# Substitutions in an antibody Fv directed at ribosomal protein uS17

The target was small ribosomal subunit protein uS17 from the Patescibacteria group: MAKKTFIGKVVSNKMQKTVIVQIERLVRHPVYKKILKRTTKIKADTNNFEVGTGQSVKIEQARPMSRDKHFKVVEVLNEEKK

The starting Fv, with heavy (HC) and light (LC) chains each numbered sequentially, was: VH: QVQLVESGGGVVQPGRSLRLSCAASGFTFDVYMMHWVRQAPGKGLEWVALISHDGDEKYYADSVKGRFTISRDNSKNTVYLQVNTLRAEDTALYYCARVLRPDVDLTKRDLDYWGQGTLVTVSS VL: QSVLTQPPSVSAAPGQMVTISCSGSSSDIFSDGASWYQHLPGTAPKLLIYDNDERPSGIPDRFSGSKSGTSVTLGITGLQTGDEADYYCGTSDGDTAGVVFGGGTKLTVL

Backbone model:
């Protein structure tokens, strides 16, 4: 069974072993049919990765770690600002 | 070094099908959106299709919607384009291209690496 | 339907400067940034400019981009015979979620 993955940006790392990841999704407006961008925040276990606010990560569906934490970091993406 | 190699083109009659492949290497393939872009003889570039990093999101140009299917196999670092019900106007050189940045900003359409293309000729 | 309009051709002498315009059909056409591509005969297209004015690594600074209103412009200084190519602007297409390209501009270096 393929596990769901998202790629997003870490917007908070204030919790122990936990980051908040903001992801973007494209949706079609039900009436106007234009493609729109929606953002969602997902709580993810750091999975022993060193991650900080502003970094981009790949998160993967995982066995629940807590009531609200069903994802884990599986990759930290190297983004060069240039 | 980033490399994209397309294959599967050929000469076919109208109404027939081909499966195009794009083999990727030199980068972390499974975090990148991938695109197909084509160029008909004597014409400009025309976007054909895109697929998200995990294959869950697929989008098509109106000219190919319902006839073409994009897919990917991240275990093989390969993107596919199934081109069905081919028409004379589908004759083109088909390029595979990578988005400049990983699939973090889904509104970006900057295609930084392209393959050399695979030629599809639809003739009777 | 989004449309990007480019002049069909431009020309200039070696060492000179040329600009190529790309005009959009709507006021927000370039809100996600514009890109420019060089397509030399017999080769893969090459990204020259992204986000209106950014150069990828390896693109010399004689290639530049700018945006004004609903238009973007590619500038090429110090023209070389090797710059003779087709040039395309591109941006995101909110209707298809894909890419819209301009019709292309053939640059001739005389």
């Amino acid at each position: 069974m393929a596990k769901k993955t998202f790629i997003g940006k870490v917007v908070s790392n204030k919790m122990q072993k936990t980051v908040i990841v903001q992801i973007e999704r494209l949706v079609r407006h039900p009436v106007y049919k234009k493609i729109l961008k929606r953002t969602t925040k997902i709580k993810a276990d750091t999975n022993n990765f060193e991650v900080g606010t502003g970094q981009s990560v790949k998160i993967e569906q995982a066995r629940p770690m807590s009531r609200d934490k069903h994802f884990k970091v599986v990759e930290v993406l190297n983004e060069e600002k240039k | 070094q980033v490399q994209l190699v397309e294959s599967g083109g050929g000469v076919v009659q109208p109404g027939r099908s081909l499966r195009l492949s794009c083999a990727a290497s030199g980068f972390t393939f499974d975090v990148y959106m991938m695109h197909w872009v084509r160029q008909a003889p004597g014409k400009g570039l025309e976007w054909v299709a895109l697929i998200s990093h995990d294959g869950d999101e697929k989008y098509y140009a109106d000219s190919v919607k319902g006839r073409f299917t994009i897919s990917r196999d991240n275990s093989k670092n390969t993107v596919y384009l199934q081109v069905n019900t081919l028409r004379a106007e589908d004759t083109a050189l088909y390029y595979c291209a990578r988005v400049l940045r990983p699939d973090v900003d889904l509104t970006k359409r900057d295609l930084d690496y392209w393959g050399q293309g695979t030629l599809v000729t639809v003739s009777s | 339907q989004s449309v990007l309009t480019q002049p069909p051709s431009v020309s200039a002498a070696p060492g000179q400067m040329v600009t190529i315009s790309c005009s959009g059909s709507s006021s927000d056409i370039f809100s996600d940034g514009a890109s420019w591509y060089q397509h030399l005969p017999g080769t893969a297209p090459k990204l020259l400019i992204y986000d209106n004015d950014e150069r990828p690594s390896g693109i010399p600074d004689r290639f530049s981009g700018s945006k004004s209103g609903t238009s973007v412009t590619l500038g090429i200084t110090g023209l070389q015979t090797g710059d003779e190519a087709d040039y395309y602007c591109g941006t995101s297409d909110g209707d298809t979620a894909g890419v819209v390209f301009g019709g292309g501009t053939k640059l001739t270096v005389l």

All structures, and all gains, losses and ties in binding, were computed rather than measured.

## 1. HC D105Y

With the starting design as the baseline, HC D105Y raised predicted affinity. In CDR-H3, the aspartate had lain near the like charge of target E24, whereas tyrosine rested against target K9 and hydrogen-bonded to it. Both the relief of repulsion and the new contact probably helped. The variant became the baseline.

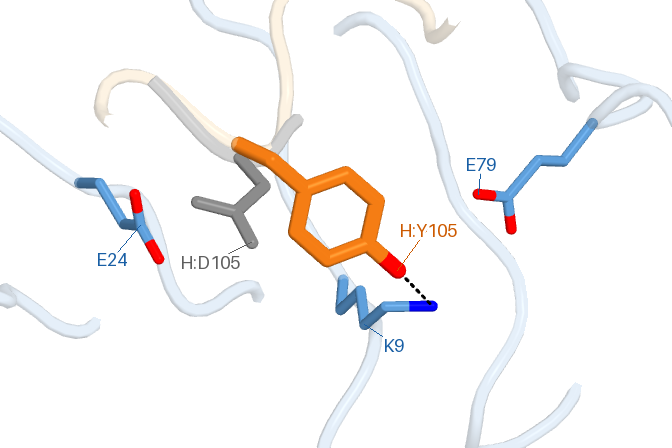
HC D105Y, with the old side chain gray, the new one orange, and target K9, E24 and E79 blue. Only one of the repeated predictions is pictured each time, with dashes for its possible hydrogen bonds; only those that persist from model to model count as bonds in the text.

## 2. HC Y105D and LC G94D

For HC Y105D with LC G94D, computed affinity was lower than the baseline's. The reversion gave up target K9 and restored the negative charge beside target E24, which probably explained the decline. In CDR-L3, LC D94 simply kept glycine's backbone hydrogen bond with target I35. The pair was discarded.

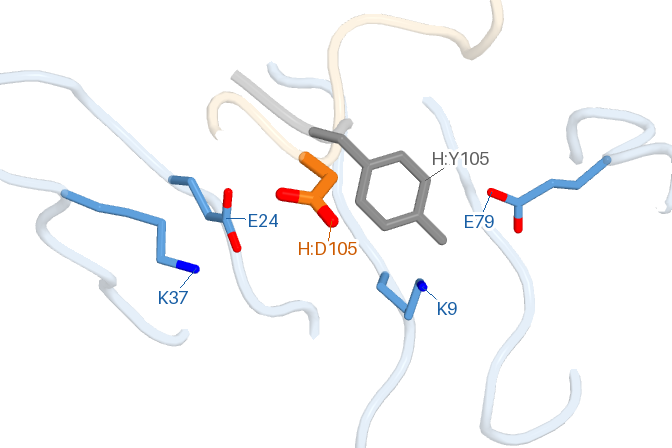
HC Y105D with target K9, E24, K37 and E79.

## 3. LC P56Y and LC G94D

In the variant with LC P56Y and G94D, modelled binding was stronger than in the baseline. LC D94 now lay against target K34 and formed a salt bridge with it, while keeping its backbone bond. LC position 56, in CDR-L2, made no stable contact before or after. Neither substitution could be credited alone, and both were carried forward.

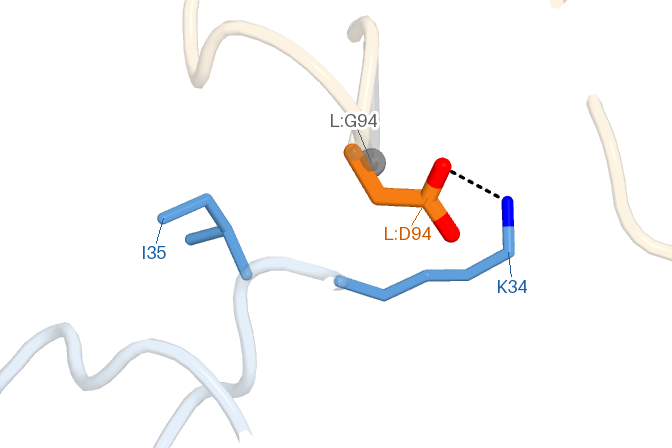
LC G94D with target K34 and I35.

## 4. HC V99S and LC D94S

The variant with HC V99S and LC D94S was predicted to engage the target about as strongly as the baseline did. LC S94 lost target K34 but kept the backbone bond to target I35, and neither residue at HC position 99 made lasting contact. The salt bridge therefore seemed dispensable, although new contacts elsewhere may have compensated. The baseline stood.

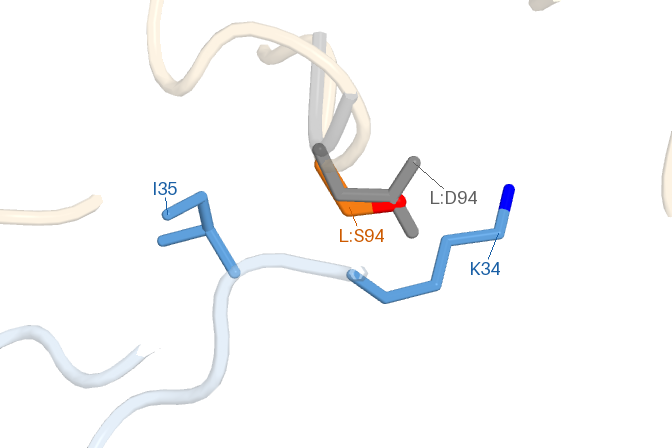
LC D94S with target K34 and I35.

## 5. HC L100I and HC Y105A

When the binder carried HC L100I and Y105A, its expected affinity fell. Alanine, lacking the ring and hydroxyl that had engaged target K9, only grazed target E24. HC position 100 made no steady contact in either form, so losing tyrosine was the likelier cause, though contacts also shifted elsewhere. Neither substitution was kept.

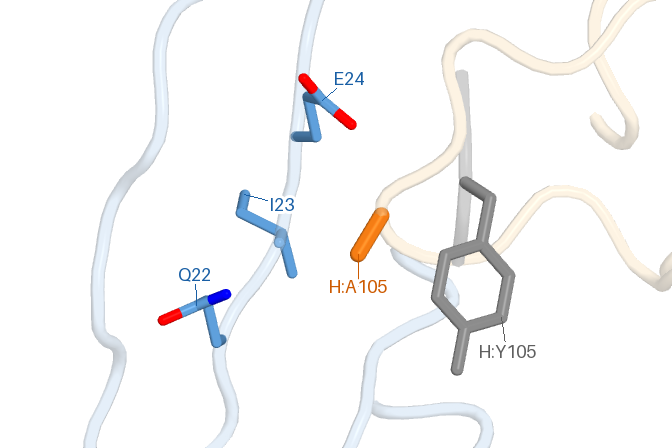
HC Y105A with target Q22, I23 and E24, the old binder superimposed on the new pose.

## 6. LC A97G

The LC A97G variant was a weaker predicted binder than the baseline. This CDR-L3 alanine had rested against target I35, which glycine scarcely reached. Removing the methyl group probably cost hydrophobic contact and may have loosened the loop. Alanine was retained.

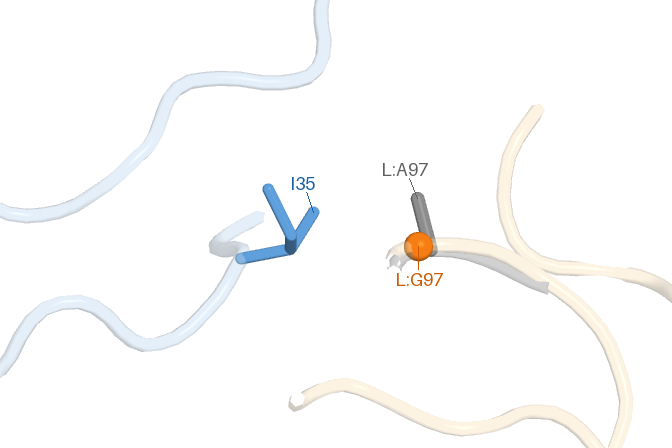
LC A97G with target I35.

## 7. HC V104L and HC T107E

Relative to the baseline, HC V104L with T107E lowered predicted affinity sharply. Leucine kept valine's contacts with target I7, G8 and K9. Glutamate formed a salt bridge with target K37 but also approached target E24, to which HC L106 lost its backbone hydrogen bond. Repulsion, leucine's extra bulk or both may have disturbed CDR-H3, and the pair was dropped.

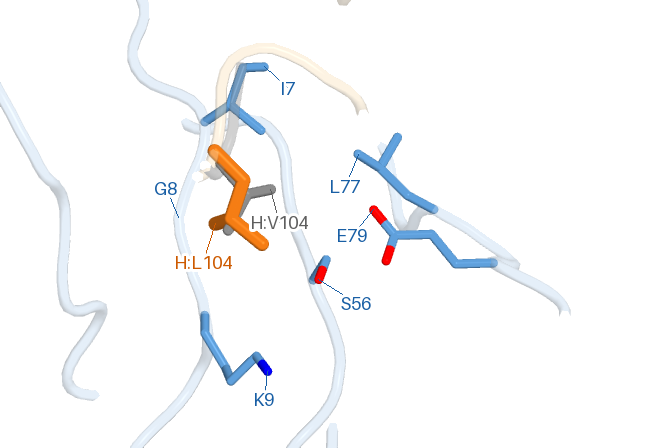
HC V104L with target I7, G8, K9, S56, L77 and E79.

## 8. LC R55Q and LC D94E

For LC R55Q with D94E, computed affinity was similar to the baseline's. Glutamate reproduced aspartate's interactions with target K34 and I35, suggesting room for a longer side chain, while the CDR-L2 glutamine merely brushed target K82. The baseline was unchanged.

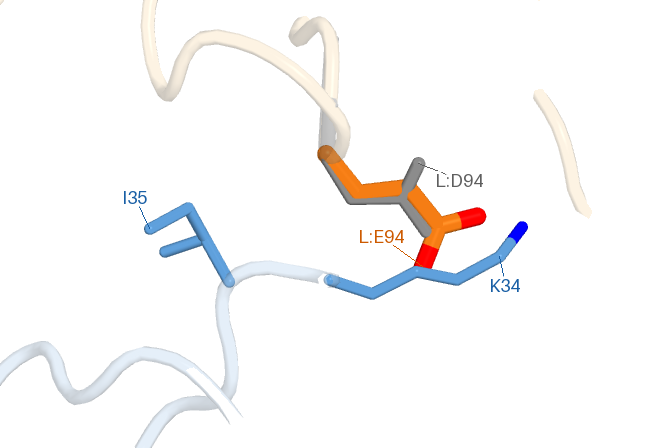
LC D94E with target K34 and I35.

## 9. HC R109P and LC R55K

With HC R109P and LC R55K, modelled binding was far weaker than in the baseline. HC R109 had only skimmed target L26, and neither new residue made stable contact, so the contacts did not explain the loss. Proline may have distorted CDR-H3 by restricting its backbone. Both substitutions were discarded.

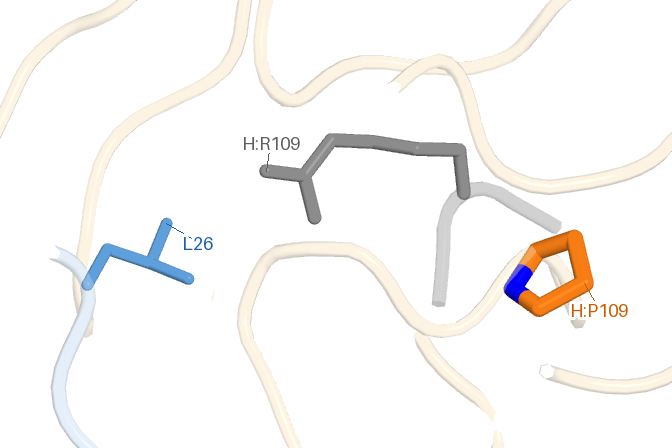
HC R109P with target L26.

## 10. HC T107R and LC R55M

The variant with HC T107R and LC R55M was predicted to engage the target less strongly than the baseline did. Arginine added contact with target L26 and a hydrogen bond to the backbone of target I35, while methionine hardly reached target K82. A long, positive side chain beside target K37 may have cost more than these contacts returned, although this step did not isolate it. The baseline stood.

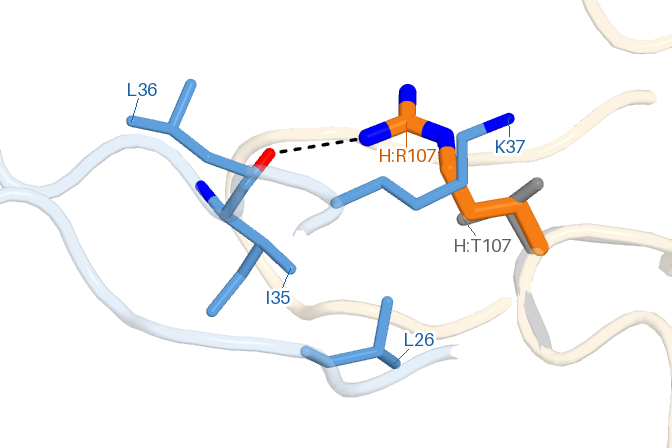
HC T107R with target L26, I35, L36 and K37.

## 11. HC D103M and LC Y50W

When the binder carried HC D103M and LC Y50W, its expected affinity fell steeply. Methionine kept little of aspartate's contact with target I7, and the framework tryptophan lost tyrosine's contact with target K82. LC D95 also lost a backbone hydrogen bond to target R28. The larger, more hydrophobic pair apparently fitted less well and was not kept.

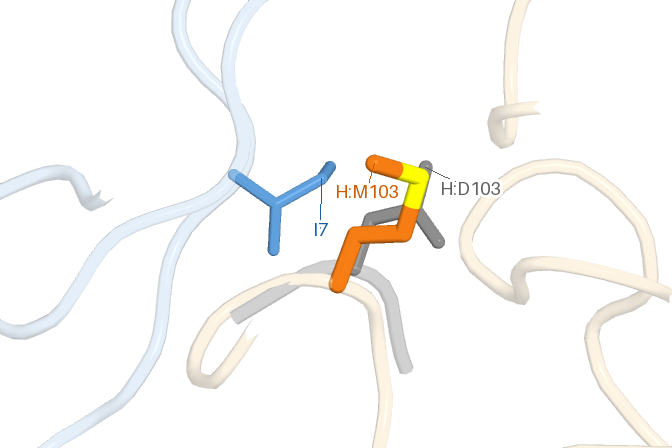
HC D103M with target I7.

## 12. HC R98A and HC T107D

The variant with HC R98A and T107D was a far weaker predicted binder than the baseline. The complex could not be modelled reliably, leaving its contacts unknown. HC R98 had made no steady target contact but may have supported the base of CDR-H3, and the new aspartate may have been repelled by target E24. The pair was dropped.

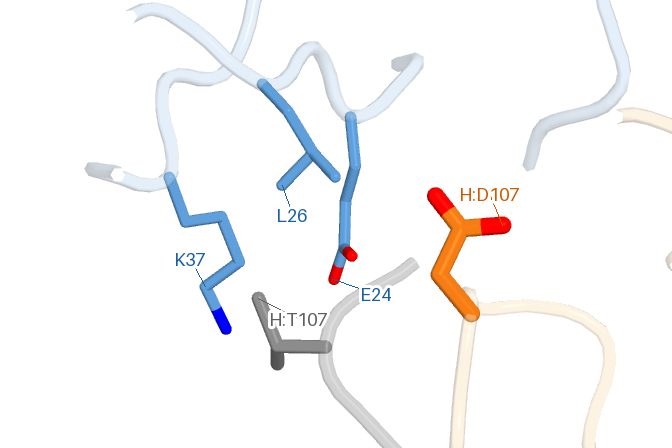
HC T107D with target E24, L26 and K37, the variant superimposed on the earlier design's pose.

## 13. HC D103E and LC A97M

Against the baseline, HC D103E with LC A97M lowered predicted affinity. Methionine kept target I35 and also reached target L26. Glutamate, however, only grazed target I7, and neighbouring HC V104 lost its contact with that residue. A poorer fit there may have outweighed any gain from methionine. Neither substitution was retained.

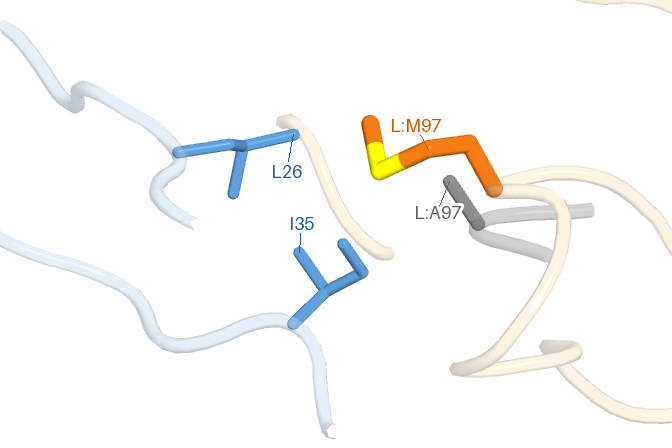
LC A97M with target L26 and I35.

## 14. HC R101W and HC D112R

For HC R101W with D112R, both in CDR-H3, computed affinity was higher than the baseline's. HC R101 had made no stable contact, whereas tryptophan lay against target K82, plausibly because an aromatic face suits lysine better than another positive charge does. HC position 112 remained without a steady partner. Elsewhere, HC R98 gained a salt bridge with target E80, and LC S57 a backbone hydrogen bond with target K82. Both substitutions entered the baseline, their separate effects unresolved.

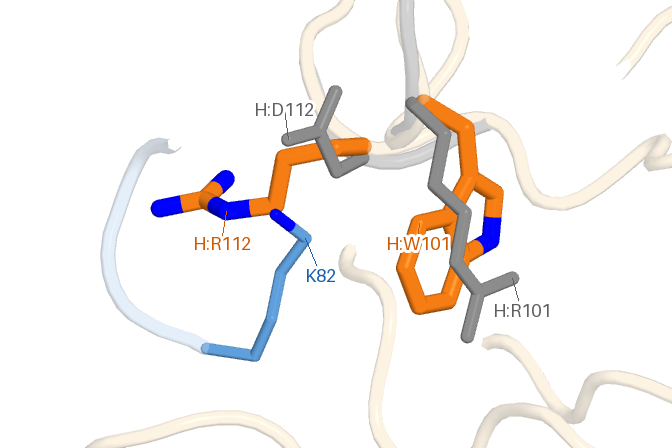
HC R101W and D112R with target K82.

## 15. LC R55L and LC D94G

With LC R55L and D94G, modelled binding was about as strong as in the baseline. Leucine, like arginine, only brushed target K82. Glycine gave up target K34 but preserved the bond to target I35, again suggesting that the side chain at LC position 94 mattered little. The baseline was unchanged.

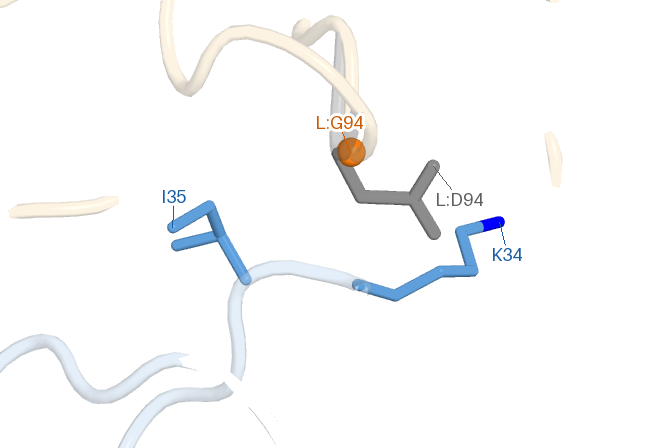
LC D94G with target K34 and I35.

## 16. HC D103A and HC Y105D

The variant with HC D103A and Y105D was predicted to engage the target far less strongly than the baseline did. Alanine scarcely reached target I7, while aspartate again exchanged contact with target K9 for a like charge near target E24. HC L100 and W101 also lost target K82, suggesting a disturbance along the loop. The pair was discarded.

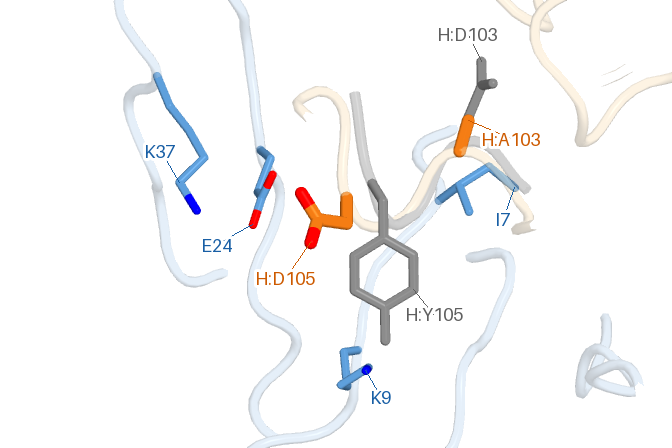
HC Y105D and D103A with target I7, K9, E24 and K37.

## 17. HC H53P

When the binder carried HC H53P, its expected affinity fell sharply. This CDR-H2 histidine had hydrogen-bonded to target T5 and lain against target F6 and I7. Proline lacks that polar ring and may have reshaped the loop, but no reliable model of the complex emerged to confirm this. Histidine was retained.

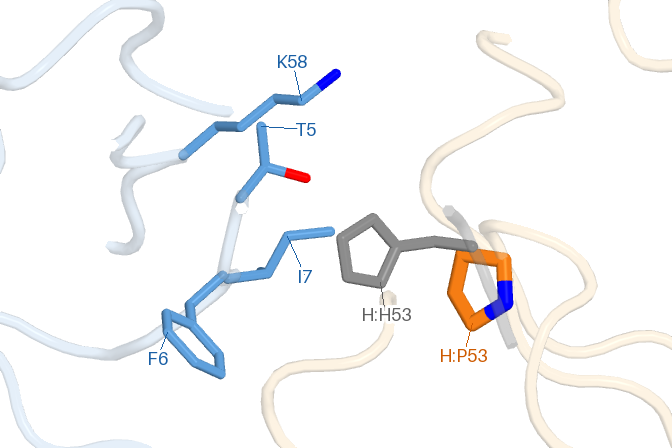
HC H53P with target T5, F6, I7 and K58.

## 18. HC V104P and HC L106M

The variant with HC V104P and L106M was a far weaker predicted binder than the baseline. Proline kept target I7 but lost G8 and K9, while methionine lost target L26 and the backbone hydrogen bond to target E24. Between them, HC Y105 no longer hydrogen-bonded to target K9, suggesting a displaced loop tip. Neither substitution was kept.

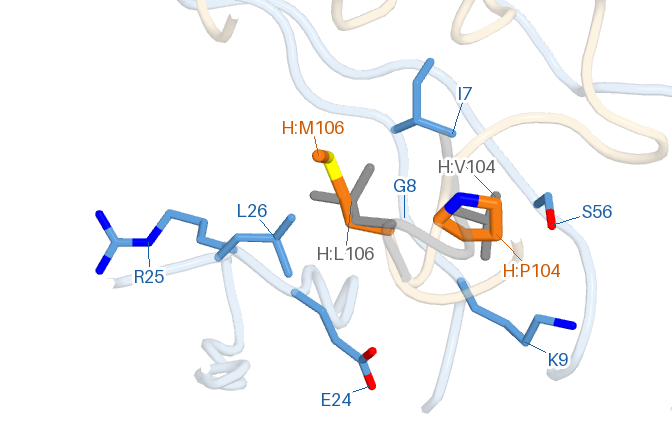
HC V104P and L106M with target I7, G8, K9, E24, R25, L26 and S56.

## The resulting design and the target's preferences

The best design came from step 14 and was predicted to bind far more strongly than the starting Fv. It carried HC R101W, D105Y and D112R with LC P56Y and G94D, and its interface was modelled with confidence.

Its sequence was: VH: QVQLVESGGGVVQPGRSLRLSCAASGFTFDVYMMHWVRQAPGKGLEWVALISHDGDEKYYADSVKGRFTISRDNSKNTVYLQVNTLRAEDTALYYCARVLWPDVYLTKRDLRYWGQGTLVTVSS VL: QSVLTQPPSVSAAPGQMVTISCSGSSSDIFSDGASWYQHLPGTAPKLLIYDNDERYSGIPDRFSGSKSGTSVTLGITGLQTGDEADYYCGTSDDDTAGVVFGGGTKLTVL

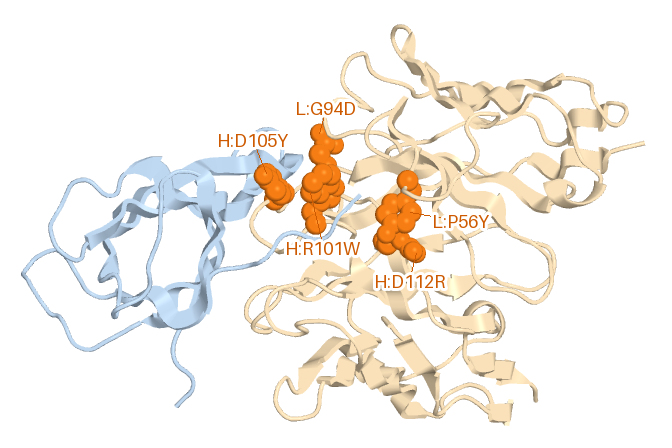
The final complex, with the target pale blue, the binder pale orange and side chains differing from the start as orange spheres.

The predictions favored a CDR-H3 fitted closely to target I7 through K9 and E24 through L26. Tyrosine at HC position 105, offering target K9 a ring and a hydrogen bond, was the only gain tested alone. Single substitutions also supported the polar ring of HC H53 beside target T5 and the methyl group of LC A97 against target I35. Paired substitutions favored keeping compact HC D103, aliphatic HC V104 and L106, and small, neutral HC T107, and introducing aromatic HC W101 against target K82 together with HC R112.

Acidic HC D30, D54 and D56 paired with target lysines but were never varied, while LC position 94 kept its backbone bond with every residue tried. The predictions disfavored negative charge near target E24, loss of contact with target I7, and every variant that introduced proline into CDR-H2 or CDR-H3.